Designing a nanobody against a cyanobacterial GUN4 domain protein

The target, a GUN4 domain-containing protein from Cyanophyceae: MFQNLETLLKAGKWRNADLETWNLMLKLTKREQEGWLRLEDVKNFPRQELRKMDQLWVKYSNGKFGFSVQKQIWLELGGKLDGEYDWNTFTKLGDRVGWRKNGDWLSYNSYTFSTNALSGHLPADRMVGSDYSFLFSRL

The starting nanobody: QVQLQESGGGLVQAGGSLRLSCVASGRTFIYMFFVWFRQAPGKERKFVAAITADGISYAESVKGRFTISRDNAKNTVHLQMNSLKPEDTAVYYCHSKDLRLVEYYWGKGTQVTVSS

Predicted complex (target, then binder):
Amino acid sequence: MFQNLETLLKAGKWRNADLETWNLMLKLTKREQEGWLRLEDVKNFPRQELRKMDQLWVKYSNGKFGFSVQKQIWLELGGKLDGEYDWNTFTKLGDRVGWRKNGDWLSYNSYTFSTNALSGHLPADRMVGSDYSFLFSRL
Amino acid sequence: QVQLQESGGGLVQAGGSLRLSCVASGRTFIYMFFVWFRQAPGKERKFVAAITADGISYAESVKGRFTISRDNAKNTVHLQMNSLKPEDTAVYYCHSKDLRLVEYYWGKGTQVTVSS
Repeated sequence: MFQNLETLLKAGKWRNADLETWNLMLKLTKREQEGWLRLEDVKNFPRQELRKMDQLWVKYSNGKFGFSVQKQIWLELGGKLDGEYDWNTFTKLGDRVGWRKNGDWLSYNSYTFSTNALSGHLPADRMVGSDYSFLFSRL
Repeated sequence: QVQLQESGGGLVQAGGSLRLSCVASGRTFIYMFFVWFRQAPGKERKFVAAITADGISYAESVKGRFTISRDNAKNTVHLQMNSLKPEDTAVYYCHSKDLRLVEYYWGKGTQVTVSS
């Protein structure tokens, strides 16, 4: 299941690896047709598969990218893992990982798909802010 | 390109009600995340309420007074604001995120003024 993701990460194909990560998350939750995850899908996300994807991202980005890197920053900013909607902390996360610049949220094409990006920049911001507290609790 | 247009703001006495609307044009956004923010003069934008296809969230300061809803047939999100207080005075912004794409949109805002 994760061999294509690993190949892309090893080759430094960061945009393709991010898209593959999202496709895998949709597949693991049977949401390929809809193209987005419900809160329930995030709350019940398979832990072992999430950790495997994260381990691959951390390994091949030399600790720069991954859900666990984003989780660490979230916690440092005072983020909780209780599922409560904390838009202010989520906005600070966005600033810290480079999903926002100059007060504006970046579109996908404006992301930096290289190791020159800020720590935690990838995987991309593809969830509702409250979903991240649940996702991070599954790590 | 998506455009968001707010309407329904105005001047109202404390204790009164207003209903804000946000119309999304350009494409149908059944899958979009919608948020109302508000910004008082000289302050940062603050979260008010959010709605997705399967979840609603409110700021603690508006729970029980404000109700967010959506009409997918009209690509419209509403914010019903009851029991309004002078501290609710702000410009209210509609914000949206395309959950399938990493794309973000903002409206230009609508003024709500609550007199005592």

The target site is mostly loops, with some helix. It includes a stretch around Trp36, the aromatic pair Tyr85 and Trp87, residues Trp105 to Tyr111, and Ala124 to Asp131. Replacements are made in the binder, numbered sequentially rather than by an antibody scheme, and the partners they touch belong to the target. All structures and binding outcomes here are computed, with no experiment behind them.

Each step is compared with the parent sequence, the best design so far. We begin with Y104H in CDR3, where tyrosine packs on Trp105 and Leu106 and hydrogen-bonds to Asp125. Predicted binding is about unchanged, so the parent stays. Histidine keeps Trp105 and Asp125 but loses Leu106, while nearby backbone hydrogen bonds rearrange.

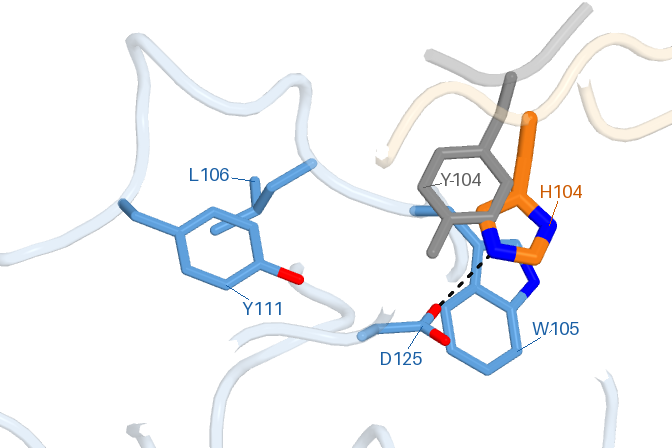
Y104H near target Trp105, Leu106 and Asp125, with the old side chain gray, the new one orange and target residues blue. These views use one predicted model apiece and draw its polar contacts as dashes; the discussion ignores those that don't recur across predictions.

L101I replaces a CDR3 leucine that has no steady target contact. The modelled interface improves, and this becomes the parent sequence. Isoleucine only grazes Arg126, so contacts hardly explain the gain; its branching may steady the loop.

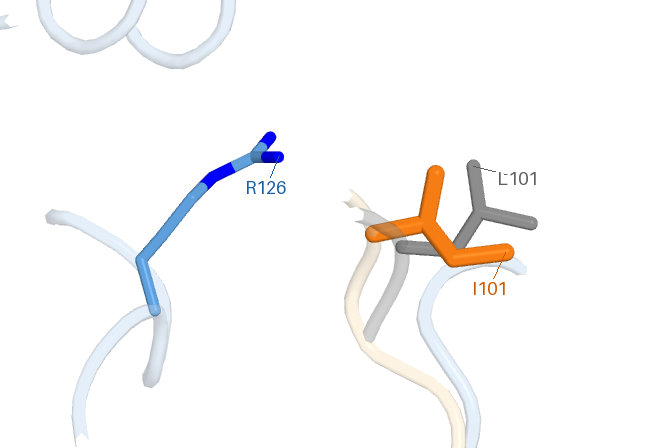
L101I beside target Arg126.

I101D exchanges that isoleucine, with its light touch on Arg126. The variant is expected to be a weaker binder and is dropped. Aspartate finds no steady partner despite the nearby arginine, and binder Tyr104 loses Leu106. The loop may prefer a hydrophobic residue here.

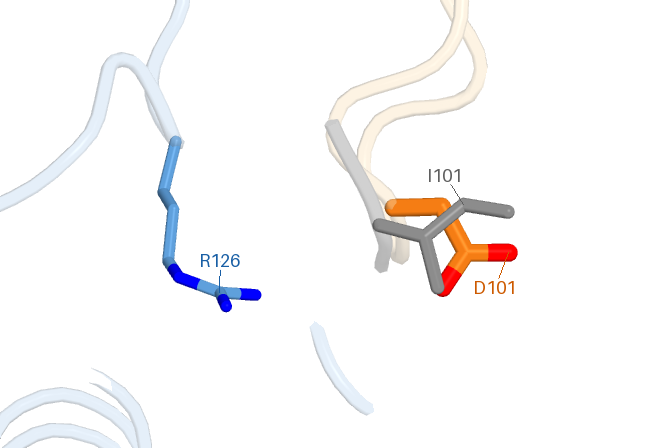
I101D beside target Arg126.

L99E alters a CDR3 leucine resting on Trp36. The modelled interface deteriorates sharply, and the parent is kept. No reliable binding arrangement emerges, so new contacts cannot be read. Burying a charge against tryptophan is a plausible cause.

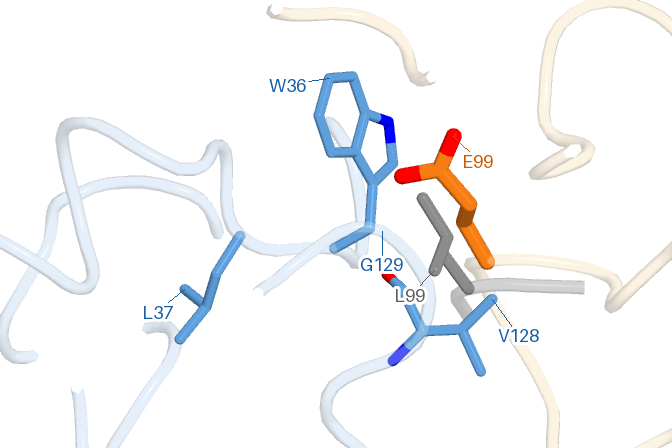
L99E with target Trp36, Leu37 and Val128.

G55R changes a CDR2 glycine that has no steady partner. This design is predicted to bind more tightly and is carried forward. Arginine packs on Leu39 and Val128, hydrogen-bonds to the Leu37 backbone and forms a salt bridge with Asp131. Binder Asp54 also gains a hydrogen bond to the Leu39 backbone. A long, nonpolar stem with a charged tip seems to suit this mixed surface.

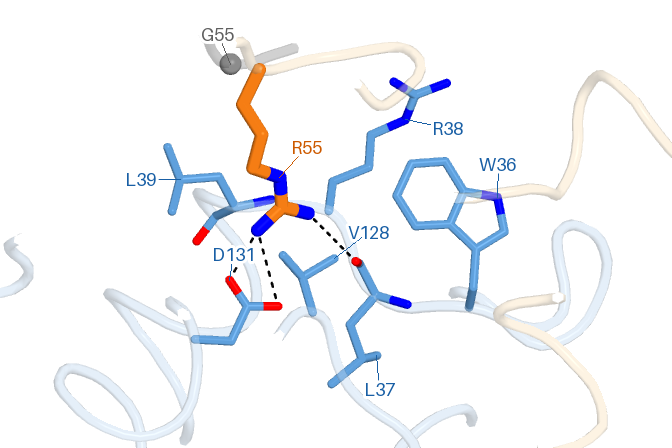
G55R with target Leu37, Leu39, Val128 and Asp131.

A53S replaces a CDR2 alanine lying against Trp36. The prediction hardly moves, and alanine stays. Serine merely brushes the ring, and its hydroxyl apparently adds nothing.

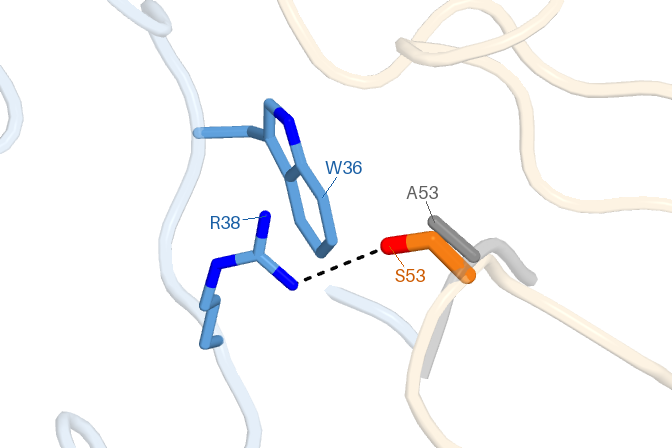
A53S near target Trp36 and Arg38.

V102F changes a CDR3 valine that packs on Tyr108, Tyr111 and Arg126 and makes a backbone-to-backbone hydrogen bond with Tyr108. The result is predicted to bind more weakly and is set aside. Phenylalanine retains only Arg126, probably because its ring is too bulky to let the backbones meet.

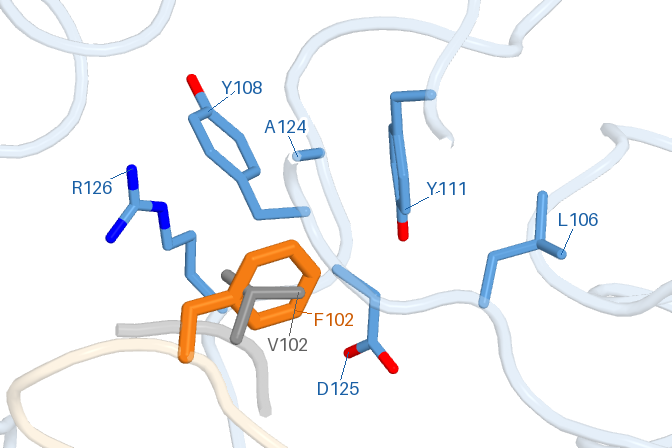
V102F with target Tyr108, Tyr111 and Arg126.

Next comes D54L + R55Y + L99V + I101F. In the parent, Asp54 packs on Trp36 and Arg38 and bonds to the Leu39 backbone, Arg55 holds the contacts just described, Leu99 touches Trp36 and Val128, and Ile101 grazes Tyr108 and Arg126. The combination is expected to be a much weaker binder and is discarded. Leu54 only skims the target, Val99 loses Val128, and Phe101 has no steady contact. Tyr55 packs on Leu39 and Ser130 and bonds to the Gly83 backbone, but the salt bridge is gone. Losing CDR2's original polar links may matter, though no replacement can be singled out.

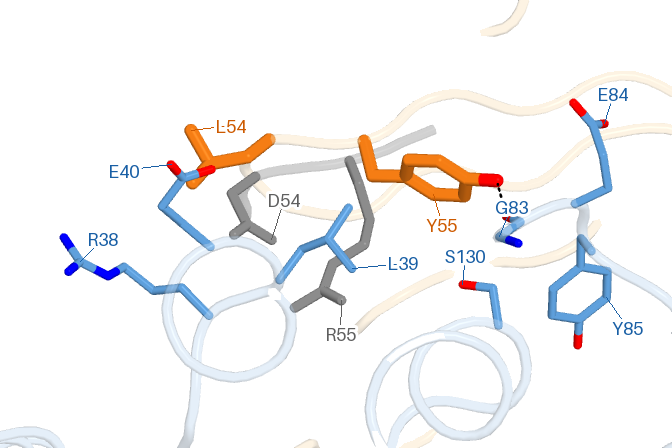
R55Y and D54L with target Arg38, Leu39, Gly83 and Ser130.

S57F replaces a CDR2 serine touching Tyr85. The design is expected to be a stronger binder and becomes the parent. Phenylalanine spans Tyr85, Val128 and Ser130, and binder Phe33 gains packing on Tyr85. The ring likely covers hydrophobic surface that serine leaves open.

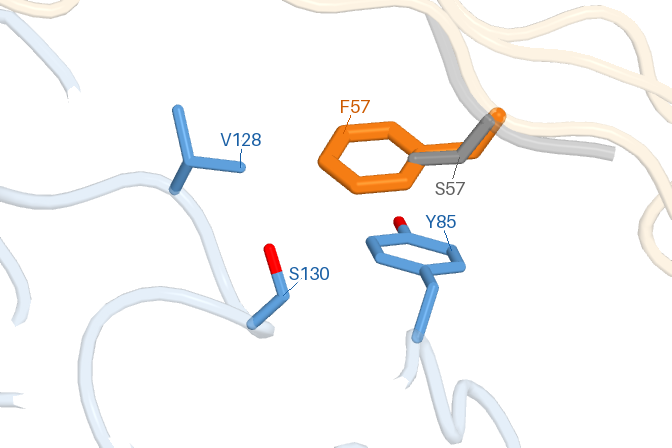
S57F with target Tyr85, Val128 and Ser130.

Y31H + F33L + V102I + Y104H involves both CDR1 and CDR3. Beforehand, Tyr31 grazes Glu34 and Trp36, Phe33 packs on Tyr85 and Val128, and Val102 and Tyr104 hold their original contacts. The modelled interface improves, and the whole set is carried forward. His31 packs on Trp36, while Leu33 has no steady contact. Ile102 preserves the Tyr108 backbone bond and Arg126 packing, trading Tyr111 for Ala124 and Asp125. His104 keeps Trp105, gives up Leu106 and Asp125, and makes a backbone hydrogen bond to Ser107. Y104H alone was neutral earlier, but the credit here cannot be assigned.

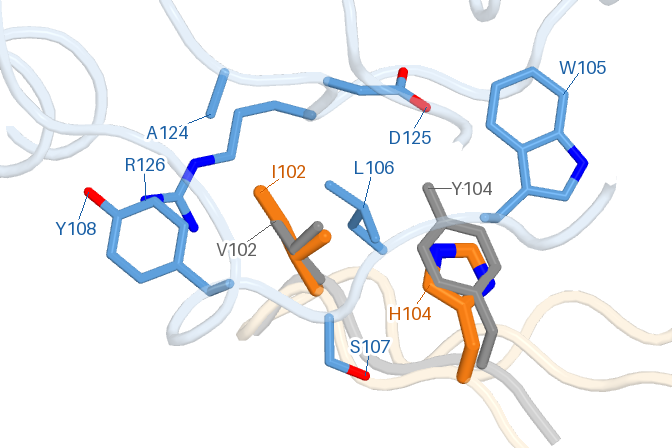
V102I and Y104H with target Trp105, Ser107, Tyr108, Ala124 and Asp125.

E103D shortens a CDR3 glutamate that hydrogen-bonds to Ser107. Expected binding stays level, and glutamate is retained. Aspartate only brushes Ser107 and Tyr108, which suggests that the lost bond contributes little.

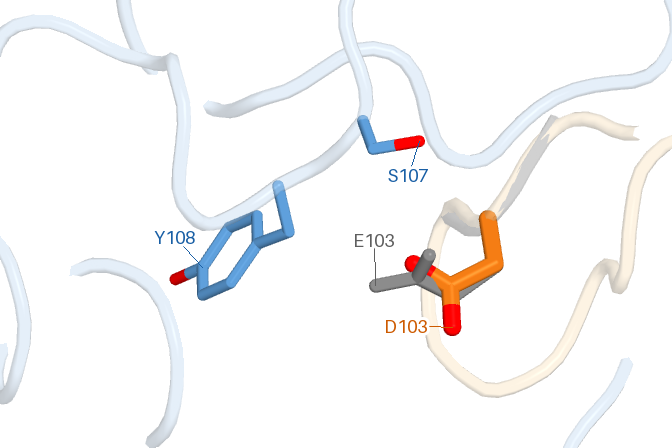
E103D near target Ser107 and Tyr108.

H104Y restores tyrosine where histidine packs on Trp105 and bonds through its backbone to Ser107. The modelled interface is about as good, so the parent stands. Tyrosine regains Leu106 but lacks the Ser107 bond, apparently an even trade.

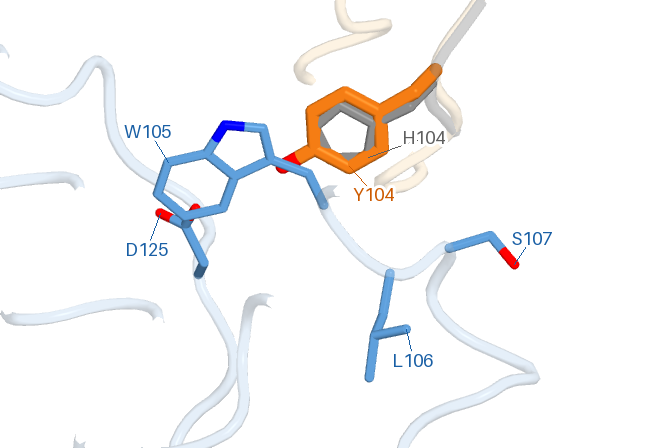
H104Y with target Trp105, Leu106 and Ser107.

D54W replaces the aspartate that packs on Trp36 and Arg38 and bonds to the Leu39 backbone. This variant is predicted to bind far more weakly and is rejected. Tryptophan keeps the packing but not the hydrogen bond. Binder Arg55 shifts from the Leu37 backbone to that of Gly83, and binder Ala53 loses Trp36. As with leucine at 54, a short polar anchor is removed, which probably unsettles CDR2.

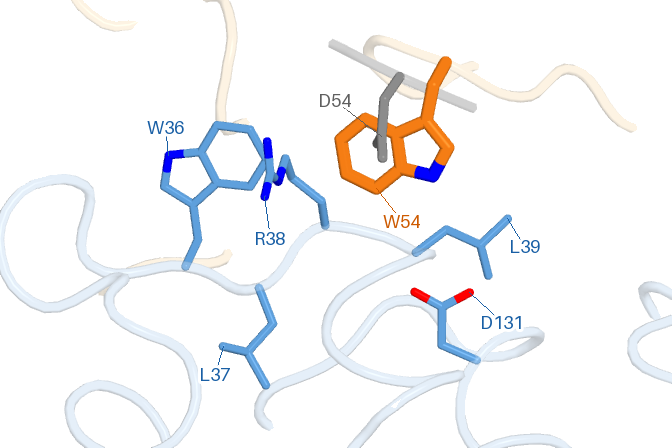
D54W with target Trp36, Arg38 and Leu39.

H104M again replaces the histidine contacting Trp105 and Ser107. Predicted binding is similar, and histidine remains. Methionine keeps both contacts and adds Leu106, while binder Lys97 loses its bond to the Met127 backbone. Any of these three side chains seems able to cover Trp105.

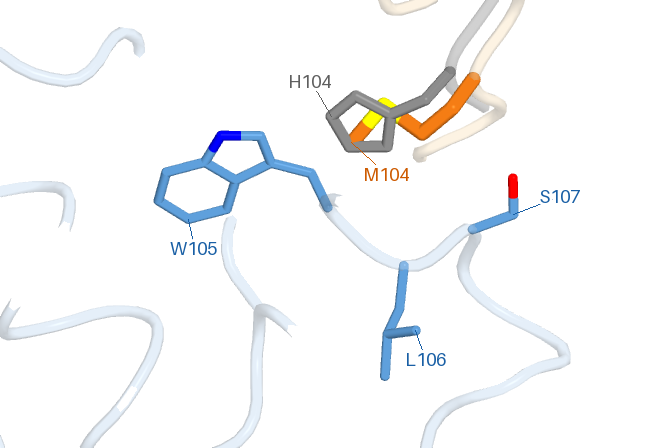
H104M with target Trp105, Leu106 and Ser107.

In I30M + A50P + R55K + L99W, the old Ile30 grazes Trp36 and Ala50 has no steady contact. Arg55 links Leu37, Arg38, Leu39, Val128 and Asp131, and Leu99 packs on Trp36 and Val128. The modelled interface deteriorates greatly, so the parent is kept. Met30 still only grazes Trp36, and Pro50 reaches Tyr85. Trp99 adds Arg126 and Met127, but Lys55 keeps only Leu39, and binder Phe57 loses Val128. Crowding at 99 or the missing salt bridge could be responsible; this step cannot separate the causes.

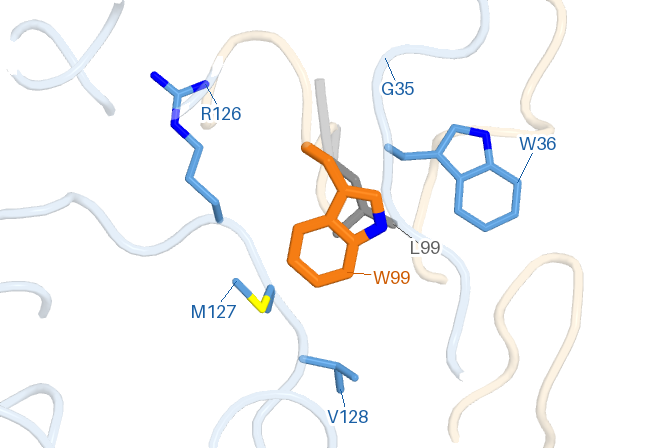
L99W with target Trp36, Arg126, Met127 and Val128.

The best design carries Y31H + F33L + G55R + S57F + L101I + V102I + Y104H. Its interface is confidently modelled, and it is expected to be a much stronger binder than the start.

Its sequence: QVQLQESGGGLVQAGGSLRLSCVASGRTFIHMLFVWFRQAPGKERKFVAAITADRIFYAESVKGRFTISRDNAKNTVHLQMNSLKPEDTAVYYCHSKDLRIIEHYWGKGTQVTVSS

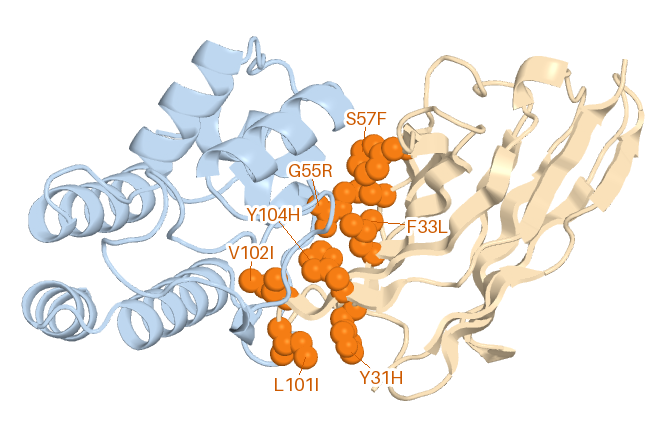
The final complex, target pale blue and binder pale orange, with side chains that differ from the start as orange spheres.

For this target, the predictions favor hydrophobic packing held in place by polar anchors. In CDR2, they favor aspartate at 54 bonding to the Leu39 backbone, arginine at 55 reaching Asp131, and phenylalanine at 57 over Tyr85 and Val128. In CDR3, they favor leucine at 99 against Trp36, isoleucine at 101, and valine or isoleucine at 102, where the backbone pairs with Tyr108. The binder's framework residues Phe37 and Phe47 cover Trp87, and its Lys97 forms a salt bridge with Asp125, though these positions go untested. Binder positions 53, 103 and 104 tolerate the alternatives tried. The predictions argue against acidic side chains at 99 or 101, bulky rings at 54 or 102, and combinations that give up the contacts of Arg55.